Side-chain substitutions in a minibinder directed at a DUF4180 domain-containing protein

The starting design is an 87-residue helical minibinder modelled against a DUF4180 domain-containing protein from Actinomycetes. All structures and outcomes described here come from computation, not from experiment.

Target sequence: MTPPVRAAYGSPIFRRAWEKVLRAMPEKLVDLHGIRAVALDPYGERIRGERDAVDLVGVALGYDADMLVIPAGRFHDDFFRLSTRVAGDVVLKFQMYRIRVAVVGDISRHVARSSALRDFVAETNRGDGFWFVATEEELDARLAARTASGPATVP

Starting design: MSEEEREREERREEYIEIIEEMREGFIERAKEEGLKISDENRRTLDEIAESFKKALKEAETPDEFEILFVLFRAKLIKLWKKIKEEN

The predicted pose of the binder on its target:
Amino acid sequence: MTPPVRAAYGSPIFRRAWEKVLRAMPEKLVDLHGIRAVALDPYGERIRGERDAVDLVGVALGYDADMLVIPAGRFHDDFFRLSTRVAGDVVLKFQMYRIRVAVVGDISRHVARSSALRDFVAETNRGDGFWFVATEEELDARLAARTASGPATVP
Amino acid sequence: MSEEEREREERREEYIEIIEEMREGFIERAKEEGLKISDENRRTLDEIAESFKKALKEAETPDEFEILFVLFRAKLIKLWKKIKEEN
Repeated sequence: MTPPVRAAYGSPIFRRAWEKVLRAMPEKLVDLHGIRAVALDPYGERIRGERDAVDLVGVALGYDADMLVIPAGRFHDDFFRLSTRVAGDVVLKFQMYRIRVAVVGDISRHVARSSALRDFVAETNRGDGFWFVATEEELDARLAARTASGPATVP
Repeated sequence: MSEEEREREERREEYIEIIEEMREGFIERAKEEGLKISDENRRTLDEIAESFKKALKEAETPDEFEILFVLFRAKLIKLWKKIKEEN
């Protein structure tokens, strides 16, 4: 929480809450094989924990989107260090609100250092709600394959 | 009142304060951008804020506070988009 010590202290304190929402609003709304998705800007604020995930759920809901496409670089490095619990907490929040997530980008430098992360990524990718893919083309192919086979949905 | 109850009530009040802060920031940012807020949209903004403050006063758990706040943000985003489209 930011104290309101002076409304004008370098940043508009009373406006920070709404300004934070505005900064999180996406530059691009896309349709991916019938899925309404919000594509996040690669240069936005870092995602450091579950509070950031909850904020992004609000953005997705504000756009009536079922999916967020998040560049891997938007995540703070702690997300990729499983001992911090950040990844588990973040994935859980998106699952609780039933917002699908695709993390797009090369995460090989993180996976090379941690067999636990490699296993987490592989296990998470076997589900329907949170995916790590290297490229937008890979995301497209994965969504196209699901459309062809029909989703089996369990809430 | 137990310590757990005190902490829950402090969190409830924090969310209520943030809702009002967001309503005020919404209006101020629209003025800064030169966006006109119609009488209808202003009533909608005020109604959203009052409705969610009321719901927070009636909510019993921190999980409910979080859910209400998420929905509040979503509704403000939708209203902002509508105002932007109208200008």

The binder rests on the target through two helices. Its first helix lies along target residues Phe14 to Leu22, with Met22 and Phe26 of the binder against Trp18. Its third helix covers the target's Val54 to Tyr63 and reaches Tyr97, while binder residues Glu66, Arg73 and Lys78 form salt bridges with Lys93, Asp55 and Asp64, respectively. Each variant is built from and compared with the reference, the best design so far. Substituted residues always belong to the binder, and their contact partners to the target.

1. Phe69 to Tyr is combined with Lys81 to Leu in the third helix. Phe69 has no stable partner, while Lys81 lies against Tyr63 and hydrogen-bonds to the Gly62 backbone. The predicted interaction gains strength, and this variant becomes the reference. Tyr69 grazes Asp55, and Leu81 meets Met25 and Tyr63. Leucine plausibly suits that nonpolar patch, although the credit cannot be divided between the substitutions.

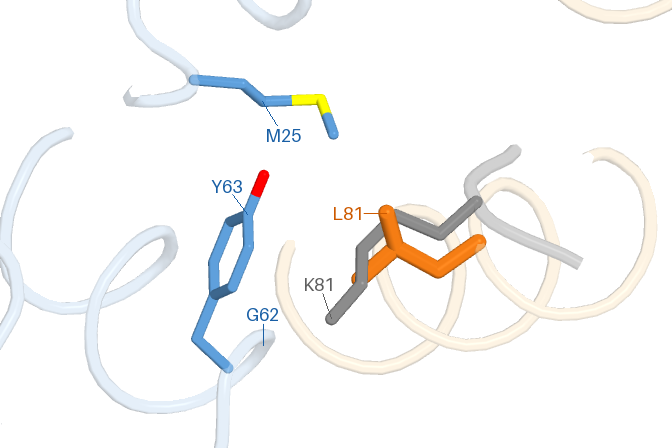
Lys81 to Leu beside target Met25, Gly62 and Tyr63, with the old side chain in gray, the new one in orange and target residues in blue. Here and below, any dashes link polar atoms that lie close in one sampled model; the text counts only contacts that most of the models share.

2. Arg73 to Lys alters the third-helix residue that rests on Asp55 and forms a salt bridge with it. Predicted affinity is about level, and the reference stands. Lysine keeps the bridge and touches Val21, suggesting that either positive side chain serves here.

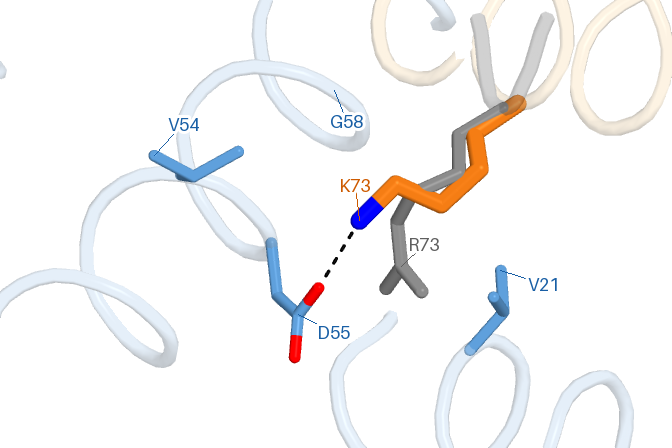
Arg73 to Lys among target Val21, Val54, Asp55 and Gly58.

3. Glu21 to Leu is paired with Val70 to Leu. Glu21, in the first helix, skims Arg16 and Ala17, while Val70, in the third, contacts Val54 and Tyr97. Binding would probably be compromised, so neither is kept. Leu21 reaches Phe14 and Leu70 adds Val57, but these extra nonpolar contacts do not explain the decline.

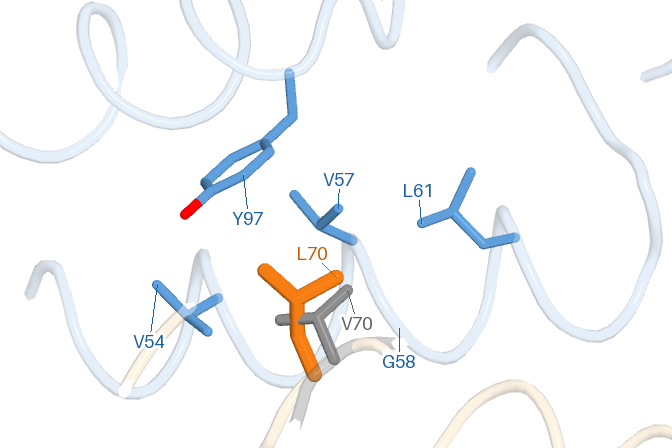
Val70 to Leu near target Val54, Val57, Leu61 and Tyr97.

4. Leu81 to Val shortens the side chain lying against Met25 and Tyr63. With valine installed, the design is expected to be an inferior binder and is set aside. Val81 retains only Tyr63, so the reach of leucine toward Met25 appears useful.

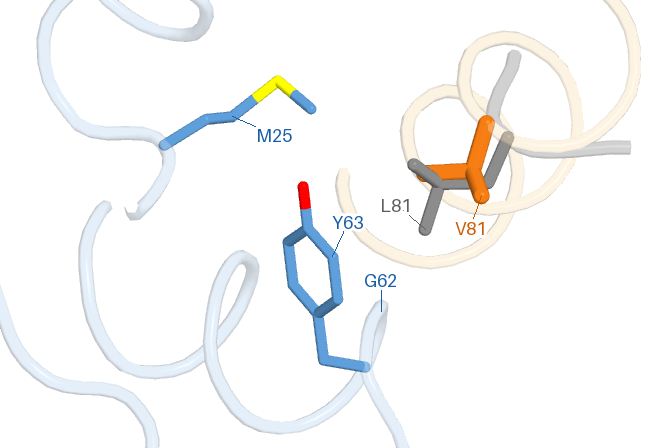
Leu81 to Val beside target Met25, Gly62 and Tyr63.

5. Tyr69 to Ile accompanies Ile77 to Leu. Tyr69 brushes Asp55, and Ile77, also in the third helix, nestles among Val21, Met25, Val59, Gly62 and Tyr63. Introducing both is predicted to lower binding sharply, and they are discarded. Ile69 has no lasting contact, Leu77 loses Val21 and Val59, and the binder's Leu81 leaves Met25. Looser packing is a likely cause, but either substitution could be responsible.

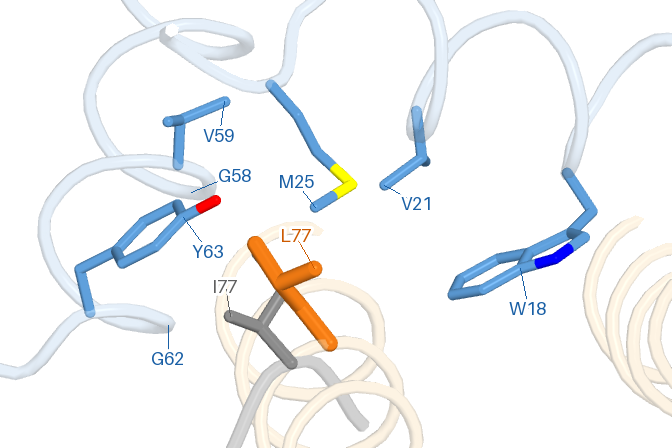
Ile77 to Leu among target Val21, Met25, Val59, Gly62 and Tyr63.

6. Arg73 to Asp and Ile77 to Val change the partner of Asp55 and the residue seated against Val59 and its neighbours. Set against the reference, predicted binding is far inferior, and the variant is dropped. No reliable bound arrangement emerges. Repulsion between Asp73 and the target's Asp55 is a reasonable, though untested, explanation.

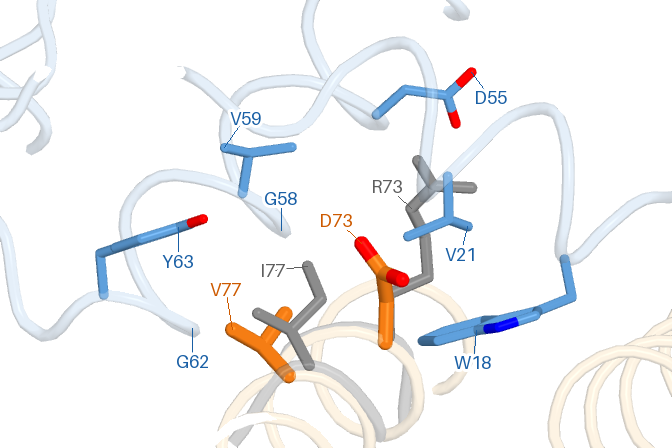
Arg73 to Asp and Ile77 to Val, overlaid on the earlier design's pose, near target Asp55, Val59 and Tyr63.

7. Glu28 to Asp, in the first helix, is made with Leu81 to Asp. Glu28 forms a salt bridge with Arg16, and Leu81 contacts Met25 and Tyr63. The modelled interaction loses strength, so the reference remains. Asp28 preserves the bridge, while Asp81 hydrogen-bonds to Tyr63 but loses Met25. A charge probably suits this nonpolar patch poorly.

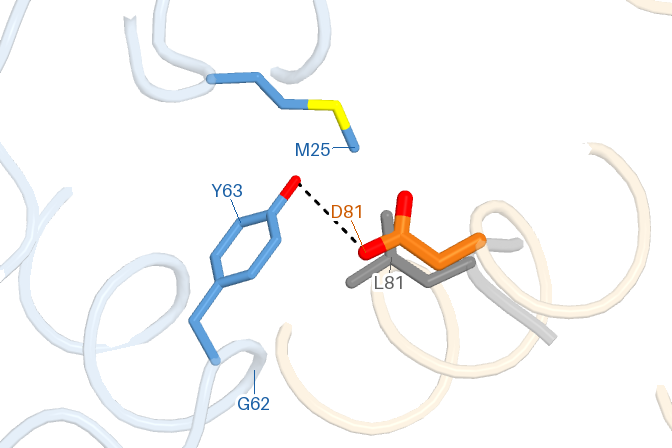
Leu81 to Asp beside target Met25, Gly62 and Tyr63.

8. Glu10 to Lys joins Glu28 to Asp in the first helix. Glu10 has no regular partner, whereas Glu28 pairs with Arg16. Computed affinity is essentially flat, and neither is adopted. Neither new residue holds a contact, suggesting that the Arg16 bridge is dispensable and that Asp81 caused the preceding decline.

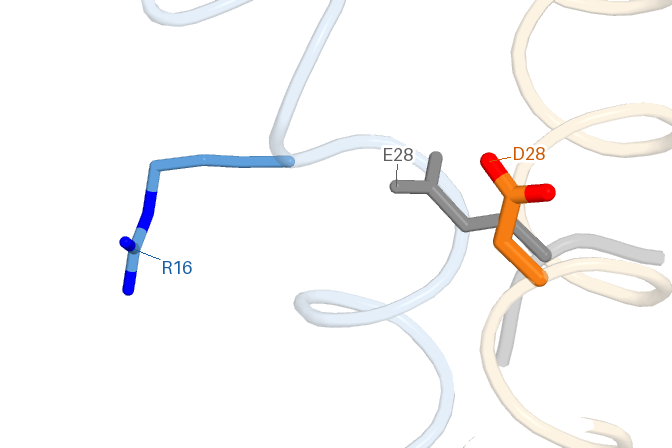
Glu28 to Asp near target Arg16.

9. Arg29 to Ala is combined with Glu66 to Tyr. Arg29, in the first helix, touches Trp18 and Leu22 and pairs with Glu19. Glu66, in the third, touches Val54, pairs with Lys93 and hydrogen-bonds to Tyr97. Binding would probably suffer, and the variant is not retained. The binder repositions: Ala29 only grazes Trp18 and Leu22, Tyr66 turns to Arg51 and Asp55, and binder Ile67 and Val70 leave Tyr97. The new contacts apparently do not repay the lost salt bridges.

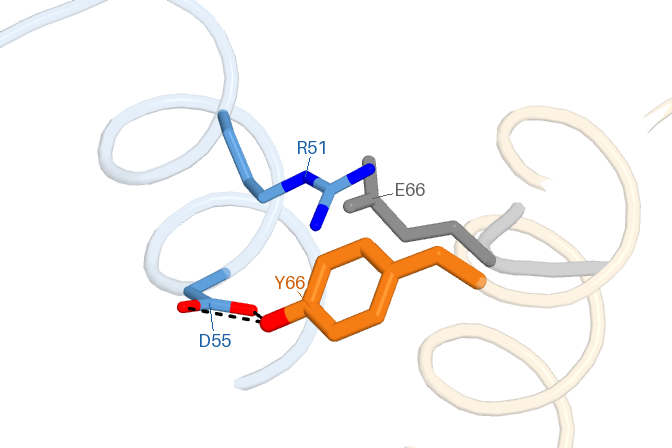
Glu66 to Tyr near target Arg51 and Asp55, with the old binder overlaid on the new pose.

10. Ala74 to Asn and Ile77 to Trp enlarge third-helix residues that face Leu61 and the patch around Val59, respectively. With both installed, the design is predicted to be a much poorer binder and is rejected. It finds no dependable placement, perhaps because the larger side chains hold the helix away from the target.

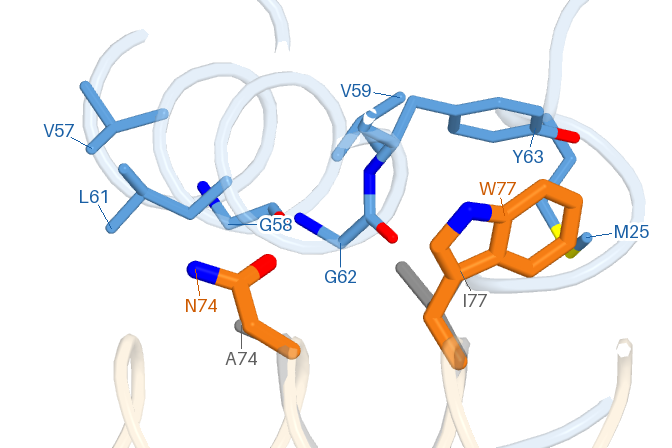
Ala74 to Asn and Ile77 to Trp, overlaid on the earlier design's pose, near target Val59, Leu61, Gly62 and Tyr63.

11. Glu21 to Ala removes a side chain skimming Arg16 and Ala17, while Ile77 to Leu changes the branching of one spanning Val21 to Tyr63. Introducing the pair is expected to lower binding, leaving the reference in place. Ala21 makes no persistent contact, Leu77 loses Val21, and the binder's Leu81 again leaves Met25. Leucine may fit this site less well, although it is not tested alone.

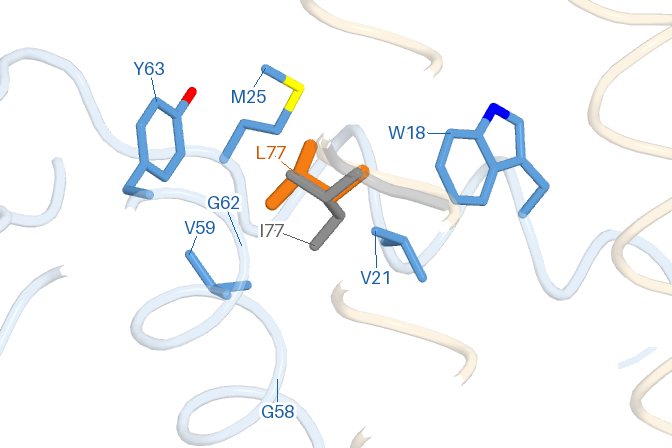
Ile77 to Leu among target Val21, Met25, Val59 and Tyr63.

12. Glu10 to Trp places an aromatic ring at a first-helix position without a stable partner. Its computed binding is practically indistinguishable from that of the reference, which is kept. Trp10 also fails to engage the target, so this position probably lies outside the interface.

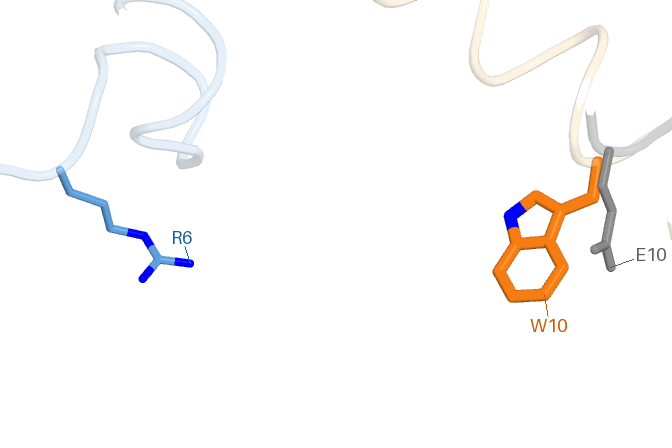
Glu10 to Trp, shown with target Arg6.

13. Gly25 to Thr accompanies Glu66 to Ile. Gly25, in the first helix, lightly touches Trp18, while Glu66 engages Val54, Lys93 and Tyr97. The predicted interaction loses much of its strength, and both are discarded. Thr25 still skims Trp18, but Ile66 merely brushes Arg51. As in variant 9, losing the polar links of Glu66 is a likely contributor.

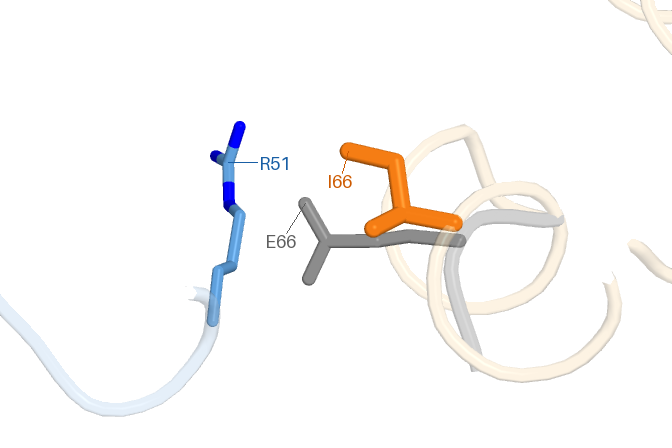
Glu66 to Ile near target Arg51, with the old binder overlaid on the new pose.

14. Phe26 to Ile is paired with Ile77 to Val. Phe26, in the first helix, lies against Trp18, and Ile77 fills the patch around Val59. Predicted affinity holds roughly steady, and the reference is unchanged. Ile26 grazes Trp18 and Leu22, and Val77 loses Val21 and Val59, while a new hydrogen bond from binder Tyr69 to Asp55 may compensate. Valine thus seems tolerable, pointing to Asp73 as the main liability in variant 6.

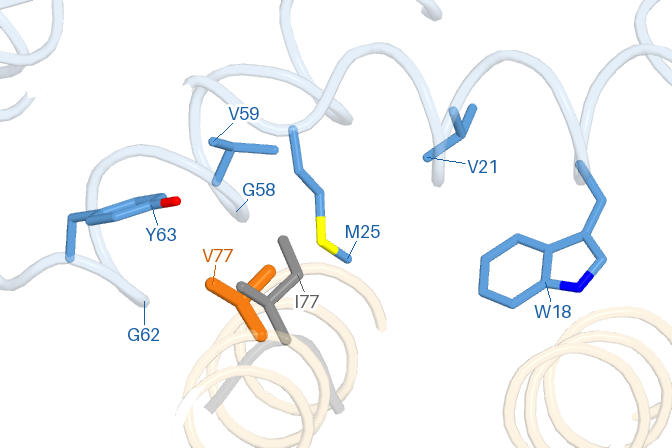
Ile77 to Val among target Val21, Met25, Val59 and Tyr63.

15. Met22 to Arg puts a charge on a first-helix residue resting against Ala17 and Trp18. Binding would probably improve, and this variant becomes the reference. The binder settles differently, with Arg22 forming salt bridges to Glu45 and Asp55. Binder Tyr69 hydrogen-bonds to Asp55, and Phe26 leaves Trp18. Pairing with this acidic patch appears to outweigh the nonpolar contacts surrendered.

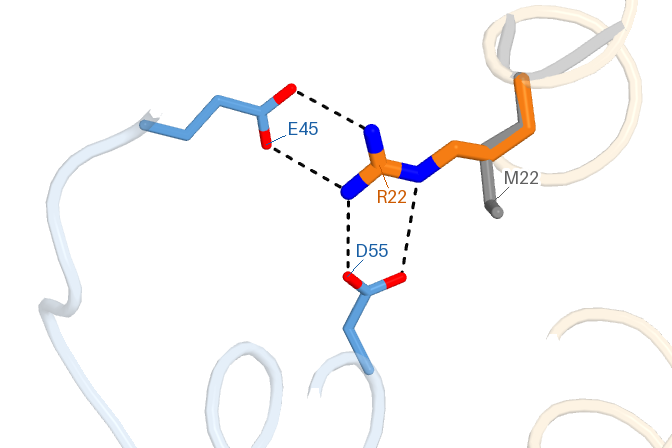
Met22 to Arg near target Glu45 and Asp55, with the old binder overlaid on the new pose.

16. Ile77 to Tyr enlarges the residue now touching Val59, Gly62 and Tyr63. With tyrosine installed, the design is expected to be a far inferior binder and is not kept. No trustworthy complex is obtained. Together with the tryptophan variant, this suggests too little room for an aromatic ring.

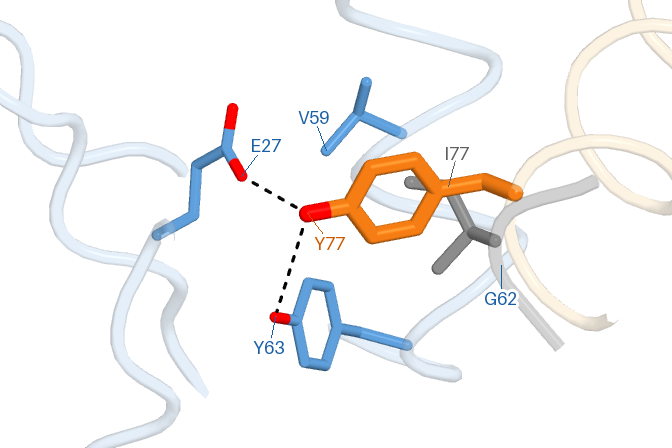
Ile77 to Tyr, overlaid on the earlier design's pose, near target Val59, Gly62 and Tyr63.

17. Arg22 to Gly removes the side chain bridging Glu45 and Asp55. Introducing glycine is predicted to lower binding greatly, so arginine stays. The binder moves, Gly22 only skims Trp18, and binder Val70 and Arg73 lose Val57 and Val59, respectively. The missing salt bridges probably account for much of this, and glycine may also destabilize the helix.

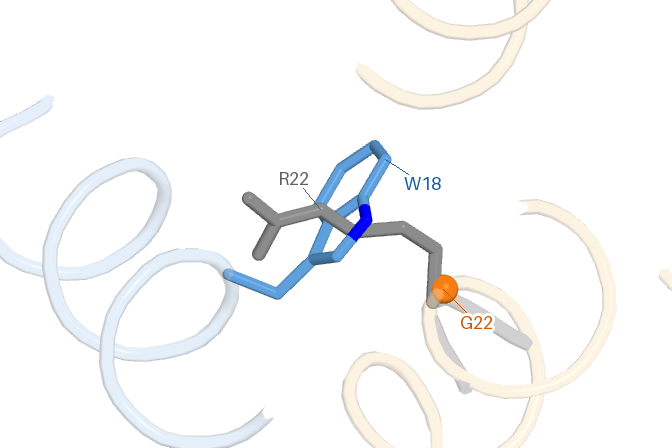
Arg22 to Gly near target Trp18, with the old binder overlaid on the new pose.

The best design is variant 15, which carries Met22 to Arg, Phe69 to Tyr and Lys81 to Leu. Its interface is modelled with confidence, and its predicted binding far exceeds that of the starting design.

Final design: MSEEEREREERREEYIEIIEERREGFIERAKEEGLKISDENRRTLDEIAESFKKALKEAETPDEFEILYVLFRAKLIKLWLKIKEEN

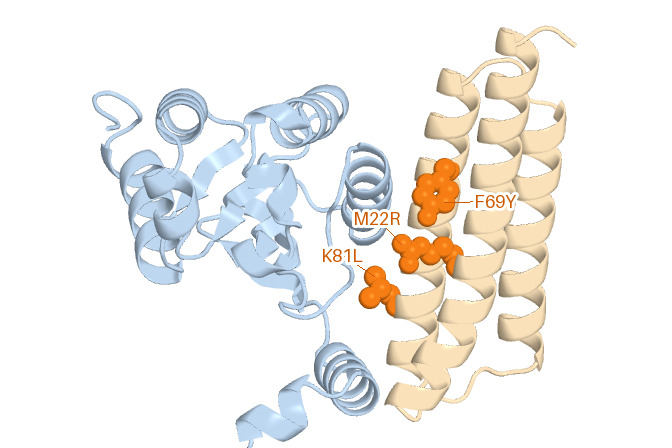
The final complex, with the target in pale blue, the binder in pale orange and side chains that differ from the start as orange spheres.

The predictions favor a binder that surrounds the target's Asp55 with complementary groups: arginine at position 22, which also reaches Glu45, a positive side chain at 73, and probably tyrosine at 69. Glutamate at 66 appears to secure Lys93 and Tyr97. Nonpolar contact is best supplied by a compact branched residue at 77, with isoleucine the safest, and by leucine at 81 against Tyr63. Val70 and Ala74 meet Val57 and Leu61, and Lys78 pairs with Asp64, though none is varied alone. Positions 10 and 28 seem to matter little. The predictions argue against aromatic rings at 77, acidic residues at 73 or 81, valine at 81, glycine at 22 and giving up the glutamate at 66.